The target is a DUF6291 domain-containing protein from Bacillota, and the sequence used here may be just one domain of it.

Target sequence: MNRKKSFILYHDYRQHLELLSDEEKGKLLMALFEYSEDGVIPDFDGMLKMAFSFIKAQIDRDAAKYAAVCEKNRENIQRRWKKEDAEA

The binder is a nanobody (VHH), with this starting sequence: QVQLVESGGGLVQPGGSLRLSCAASGSDVTFDFWGWYRQAPGEQRESVASMDSSGKASYADSVKGRFTISRDNAKNTVALQMNSLKPEDTAVYYCHAARLTGAFLSHYWGQGTQVTVSS

Backbone model:
Amino acid sequence: MNRKKSFILYHDYRQHLELLSDEEKGKLLMALFEYSEDGVIPDFDGMLKMAFSFIKAQIDRDAAKYAAVCEKNRENIQRRWKKEDAEA
Amino acid sequence: QVQLVESGGGLVQPGGSLRLSCAASGSDVTFDFWGWYRQAPGEQRESVASMDSSGKASYADSVKGRFTISRDNAKNTVALQMNSLKPEDTAVYYCHAARLTGAFLSHYWGQGTQVTVSS
Repeated sequence: MNRKKSFILYHDYRQHLELLSDEEKGKLLMALFEYSEDGVIPDFDGMLKMAFSFIKAQIDRDAAKYAAVCEKNRENIQRRWKKEDAEA
Repeated sequence: QVQLVESGGGLVQPGGSLRLSCAASGSDVTFDFWGWYRQAPGEQRESVASMDSSGKASYADSVKGRFTISRDNAKNTVALQMNSLKPEDTAVYYCHAARLTGAFLSHYWGQGTQVTVSS
């Protein structure tokens, strides 16, 4: 499994969460886990939907950055093996 | 700089109506989200009504069927029609707007307008 095992909650998110009720904060947190792990998109409304959409966009950007690093590392390993084979 | 300006607050008898309005001044910025919040003395601020970019409205249970949020994108305004007002609706009402730009979610607030429902 090469799935990313975490997602980041940035300090700037606090201002957005403070607009939510305690119940909505709980729903948001669990929805972010379900999205990050399984791609589940909740049926939210109001400010809860806005907060989820904003944080989801950052999760997606972070996941893309992670994937790019993994691909670059794979390319470097292949290049080194190719060099080692040529020297043999 | 974007500024939100509320109007329409005041004193009204129980059962009466008020229409709050909010305009974004000094800008042609479009918003992804509009909302109204209210706060009574000694209480937490609570969401009253909101409207997303698709025009979908959401309401607190305590105001459903009595309050209606609407917007005018051309004038960059939002309104709250408040009918069948009760003493419990007495609060300072705040206009809220939000804009999502790239990696930022920005919030804008008005100064608040007092609504008092009393005999």

Residues are numbered sequentially along each chain, without an antibody scheme. The target's site is mostly helical, taking in H16, L19, M47, M50, F54 and their neighbors, with D45 and G46 in a loop. At the start, binder F33, L100, L105, H107 and W109 rest against this surface, and binder K56 forms a salt bridge with target D45.

All structures and binding changes come from a prediction model, and none is measured. Each step mutates the template, meaning the best design so far, and is compared with it.

## Step 1: position 105

Q: What does L105->F in the binder's CDR3 do?

A: Predicted binding is about the same, so the template stands. Phenylalanine lies against target H16, M50 and F54, just as leucine does. This largely nonpolar patch seems to accept either an aliphatic or an aromatic hydrocarbon.

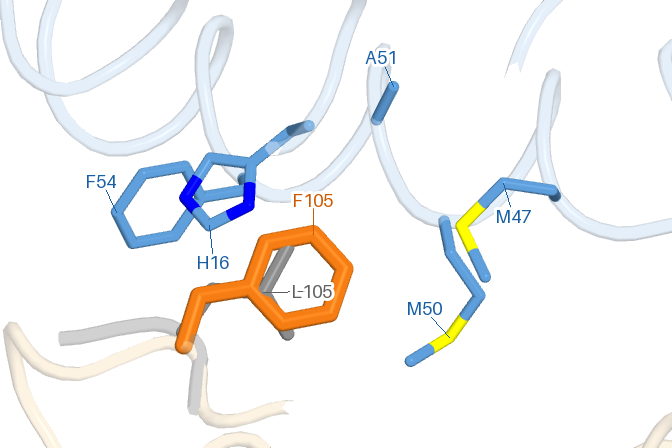
L105->F near target H16, M47, M50 and F54, with the old side chain gray, the new one orange and target residues blue. Each close-up shows one of several predicted models, with close polar atoms joined by dashes; the text follows the consensus of the predictions, so the two can differ.

## Step 2: position 52

Q: How does D52->S in CDR2 fare?

A: It comes out level in the prediction and is not kept. Aspartate only grazes target K49, whereas serine hydrogen-bonds to target D45. Some packing appears elsewhere, but binder K56 loses its salt bridge to D45, so gains and losses may cancel.

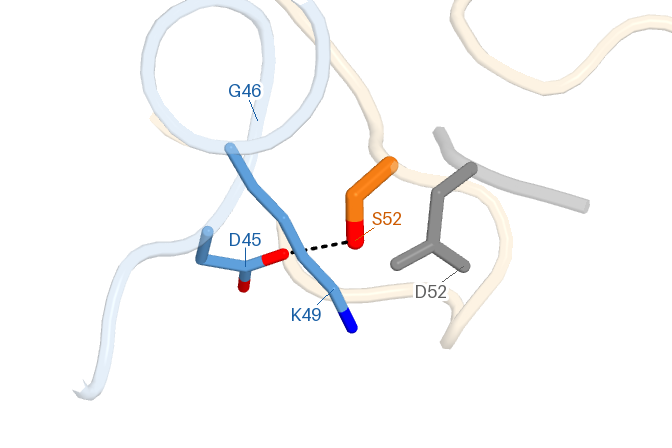
D52->S with target D45, G46 and K49.

## Step 3: position 50

Q: What follows from S50->G in CDR2?

A: The design is predicted to bind worse and is dropped. Serine brushes target G46, while glycine has no lasting contact. Binder D32, A98 and L100 gain packing, so the contacts explain the result poorly. Glycine may loosen the local backbone.

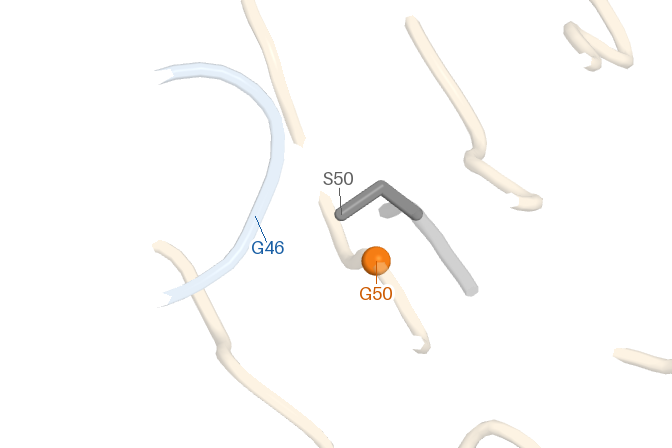
S50->G beside target G46.

## Step 4: position 100

Q: What happens with L100->K in CDR3?

A: The modelled interaction hardly changes, and leucine stays. Its packing against target F54 gives way to a glancing contact between lysine and target M50, while binder H107 picks up target Q15. Position 100 may lie at the rim, where a charge can reach water.

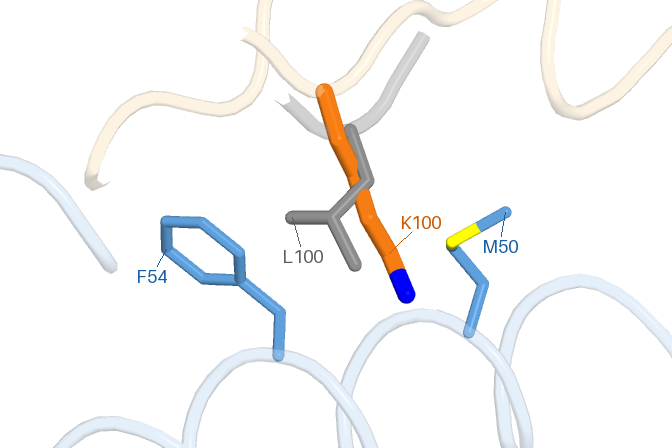
L100->K with target M50 and F54.

## Step 5: position 107

Q: What is the effect of H107->Y in CDR3?

A: It comes out far behind in the prediction and is discarded. Histidine hydrogen-bonds to target H16 and sits against L19 and M47. With tyrosine, the model cannot place the binder reliably. The larger ring probably cannot reproduce histidine's combination of fit and hydrogen-bond geometry.

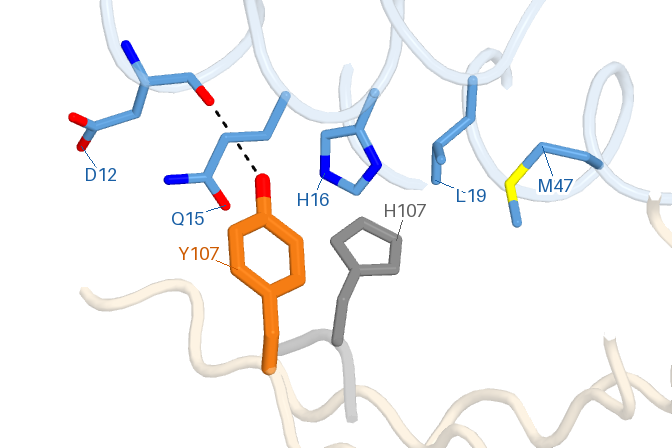
H107->Y among target Q15, H16, L19 and M47.

## Step 6: position 50

Q: How does S50->R in CDR2 compare with the template?

A: The modelled interaction gets much weaker, so serine remains. Its light touch on target G46 is replaced by an uncertain binding arrangement. A long, charged arginine may crowd this spot. Since glycine also falls behind, a small side chain seems preferable to either extreme.

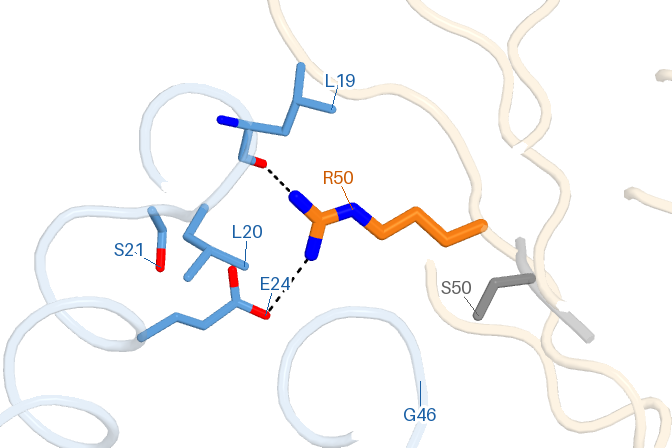
S50->R with target L19, E24 and G46.

## Step 7: position 105

Q: What does L105->N in CDR3 bring?

A: The design is predicted to bind far worse and is set aside. The binder shifts, and asparagine trades leucine's packing on target H16, M50 and F54 for hydrogen bonds to Q58, R61 and the F54 backbone. Despite other new contacts, binder F33 leaves target G46 and M47, and binder H107 leaves target L19. Polar bonds apparently cannot make up for the lost nonpolar fit.

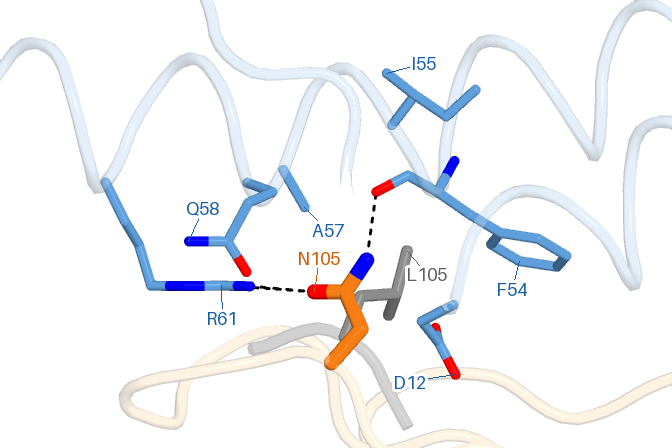
L105->N with target F54, Q58 and R61, the old binder laid onto the new pose.

## Step 8: position 105

Q: And L105->S, at the same CDR3 position?

A: It lands far behind in the prediction and is not adopted. The model settles on no trustworthy pose. Serine is small and polar, and presumably cannot cover target H16, M50 and F54 as leucine does.

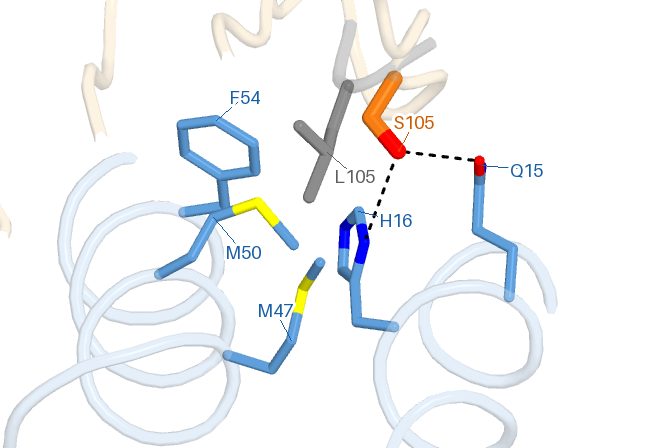
L105->S near target H16, M47, M50 and F54.

## Step 9: position 96

Q: How does H96->M, at the base of CDR3, turn out?

A: Predicted binding holds steady, as does the template. Both side chains only skim target L19 and M47. Binder A103 gains contact with target A57 and Q58, and binder L105 adds a backbone hydrogen bond to target H16, but some packing on target M47 and M50 is lost. These changes may offset each other.

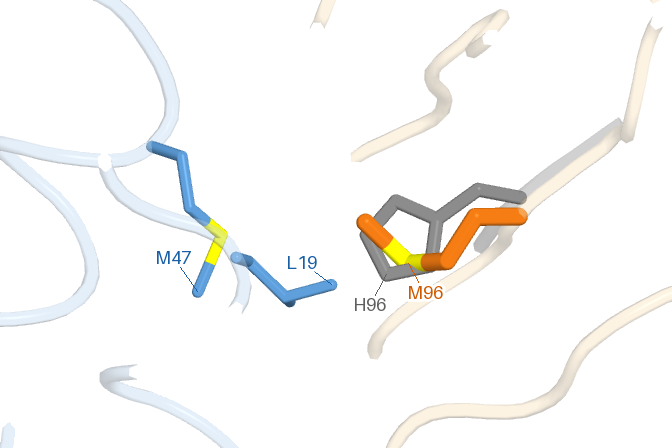
H96->M with target L19 and M47.

## Step 10: position 103

Q: What comes of A103->Q in CDR3?

A: The design is predicted to bind better and becomes the template. Alanine hardly reaches target F54 and R61, whereas glutamine lies against R61. Binder H107 also gains contact with target Q15. The extra length probably lets a neutral side chain use the arginine's surface without charge repulsion.

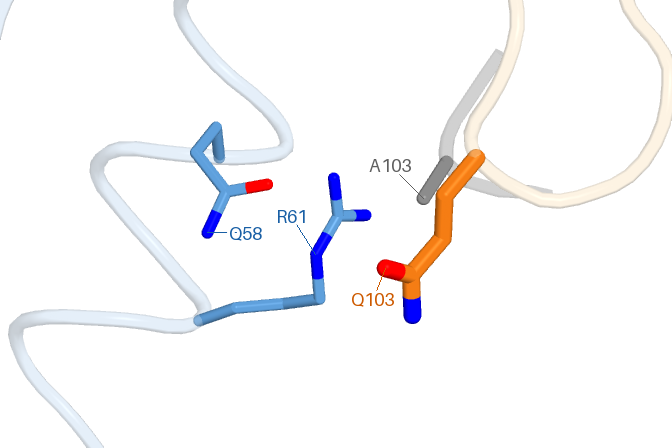
A103->Q with target Q58 and R61.

## Step 11: positions 102 and 103

Q: What does the CDR3 pair G102->P/Q103->Y do?

A: The modelled interaction gets stronger, and both mutations enter the template. Glycine has no consistent target contact, but proline's backbone hydrogen-bonds to target R61, and tyrosine takes over glutamine's packing there. Binder L100 gains target M50, while binder H107 loses target Q15. Proline may stiffen the loop, and aromatic rings pair well with arginine, but neither mutation can be credited alone.

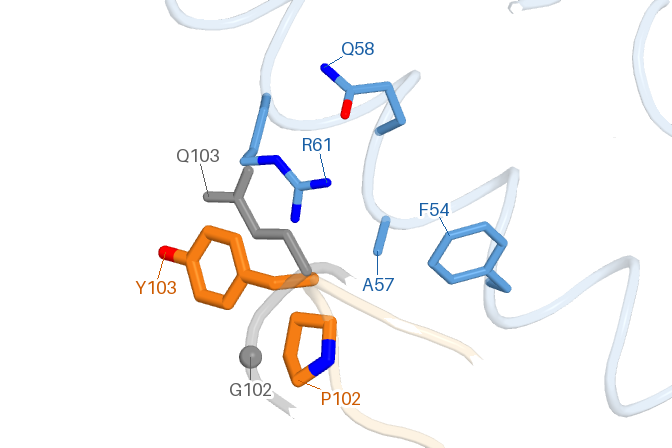
G102->P/Q103->Y with target F54, A57, Q58 and R61.

## Step 12: position 33

Q: What is the result of F33->L in CDR1?

A: It comes out ahead in the prediction, so leucine joins the template. It keeps phenylalanine's contacts with target G46, M47 and M50, and binder L105 now reaches M47 too. A smaller side chain that is still hydrophobic may let the surfaces settle together more closely.

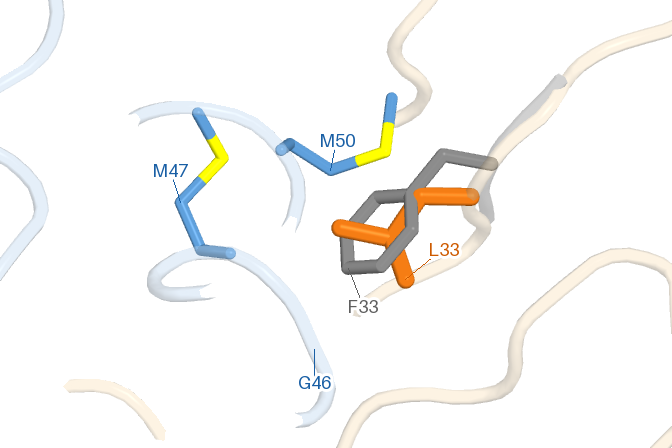
F33->L against target G46, M47 and M50.

## Step 13: position 104

Q: How does F104->Q in CDR3 perform?

A: The prediction shows no real change, and phenylalanine is retained. Either residue only brushes target F54. The ring likely contributes little to the interface, which would explain why a polar replacement is tolerated.

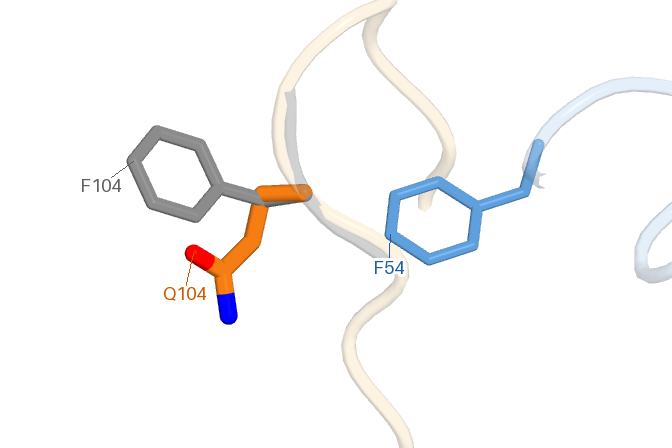
F104->Q near target F54.

## Step 14: position 100

Q: What happens after L100->I in CDR3?

A: Modelled binding stays about even, leaving the template unchanged. Isoleucine keeps leucine's contacts with target M50 and F54 and adds target S53, while binder L105 loses target M47. Together with the earlier lysine result, this suggests a permissive position.

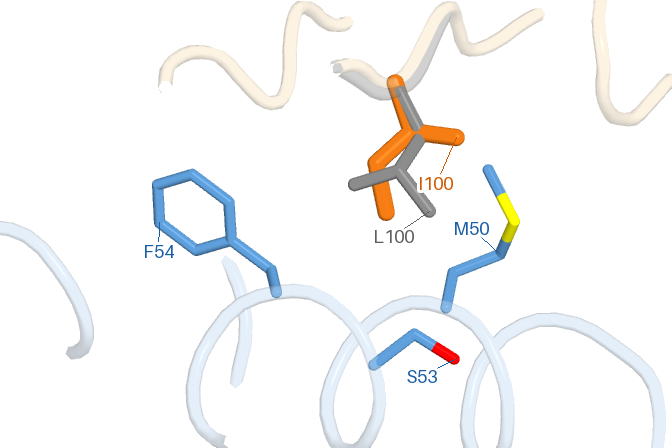
L100->I with target M50, S53 and F54.

## Step 15: positions 54 and 106

Q: What about S54->D/S106->F, in CDR2 and CDR3 respectively?

A: The pair ties with the template in the prediction and is not carried forward. Neither binder position holds a contact with the target before or after, so the added charge and ring seem to have nothing to engage.

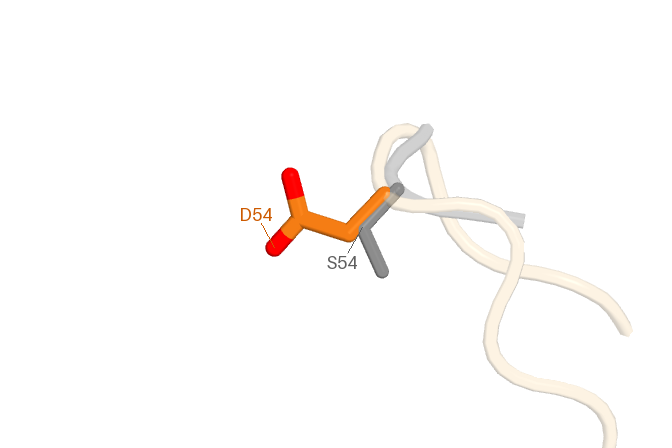
S54->D, with no target residue close enough to be drawn.

## Step 16: position 33

Q: How does L33->T in CDR1 fare?

A: The design is predicted to bind worse, so leucine stays. Threonine keeps target M50 but loses G46 and M47, and binder L105 also leaves M47. Binder S58 gains a hydrogen bond to target D45 and binder H96 meets target M47, apparently without compensating. Threonine is probably too short and polar for this spot.

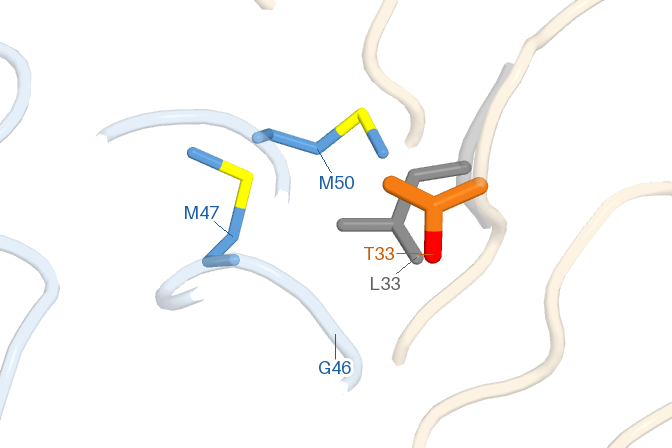
L33->T with target G46, M47 and M50.

## Step 17: position 33

Q: What does L33->K do at that CDR1 position?

A: The modelled interaction gets far weaker, and the mutation is dropped. Lysine touches target G46, M47 and M50 as leucine does, though binder Y37 loses target L19. The likely cost is holding a charge against nonpolar methionines, partly away from water.

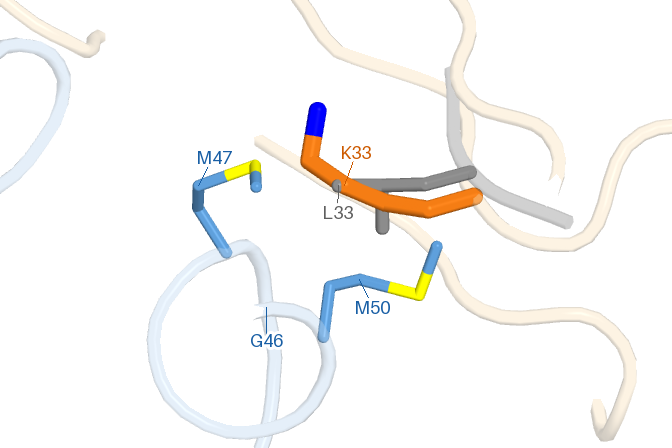
L33->K beside target G46, M47 and M50.

## Step 18: position 32

Q: What follows from D32->Y in CDR1?

A: It comes out behind in the prediction, and aspartate is kept. Both residues rest on target M50, so the contacts do not account for the drop. The ring's bulk or the loss of negative charge could be responsible.

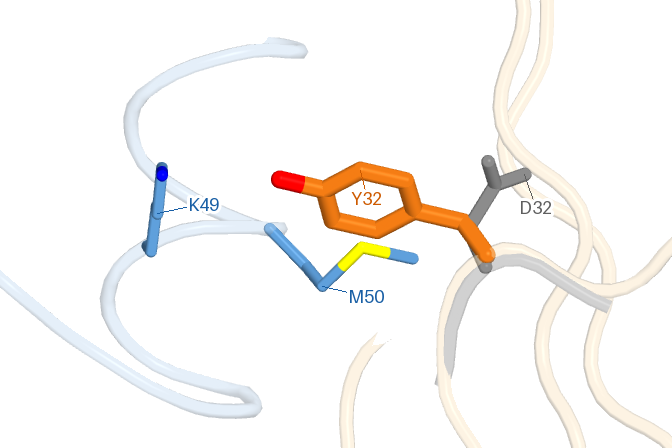
D32->Y with target K49 and M50.

## Step 19: position 105

Q: What is the effect of L105->Y in CDR3?

A: The design is predicted to bind much worse, and the template stands. Tyrosine retains target H16 and F54 but loses leucine's contacts with M47 and M50. Phenylalanine is tolerated in step 1, so the added hydroxyl may be too polar or too long here, although the two comparisons use different templates.

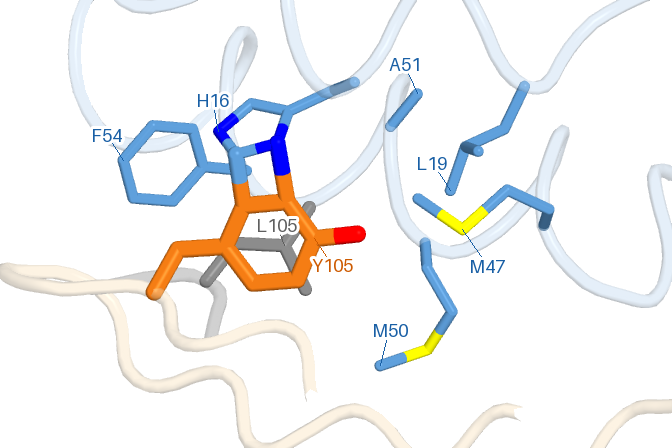
L105->Y among target H16, M47, M50 and F54.

## The resulting design

The best design is the template from step 12, which differs from the start by F33->L/G102->P/A103->Y. It is predicted to bind far better than the starting nanobody, and the model is confident in its interface.

Final sequence: QVQLVESGGGLVQPGGSLRLSCAASGSDVTFDLWGWYRQAPGEQRESVASMDSSGKASYADSVKGRFTISRDNAKNTVALQMNSLKPEDTAVYYCHAARLTPYFLSHYWGQGTQVTVSS

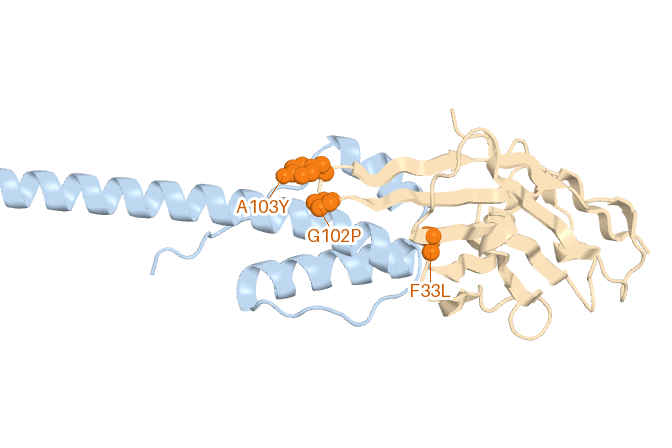
The whole final complex, with the target pale blue, the binder pale orange and the side chains that differ from the start as orange spheres.

## What this target wants

The predictions favor hydrophobic cover over target M47, M50 and F54, supplied chiefly by binder positions 33 and 105. Leucine suits both, and phenylalanine is tolerated at 105 but falls behind leucine at 33. They also favor histidine at binder 107, hydrogen-bonded to target H16 and nestled against L19 and M47.

At target R61, the predictions favor a longer neutral side chain at binder 103, with tyrosine there and proline at 102 the best combination tried. Binder Y37 and W109 on target L19, and binder K56 paired with target D45, complete the modelled interface, though none is mutated directly. Binder positions 52, 96, 100 and 104 accept the substitutions tried, as do 54 and 106 together.

The predictions argue against polar or charged side chains at binder 33, polar ones including tyrosine at 105, tyrosine at 32 or 107, and glycine or arginine in place of binder S50. Above all, they favor keeping the nonpolar center well filled over trading it for new hydrogen bonds.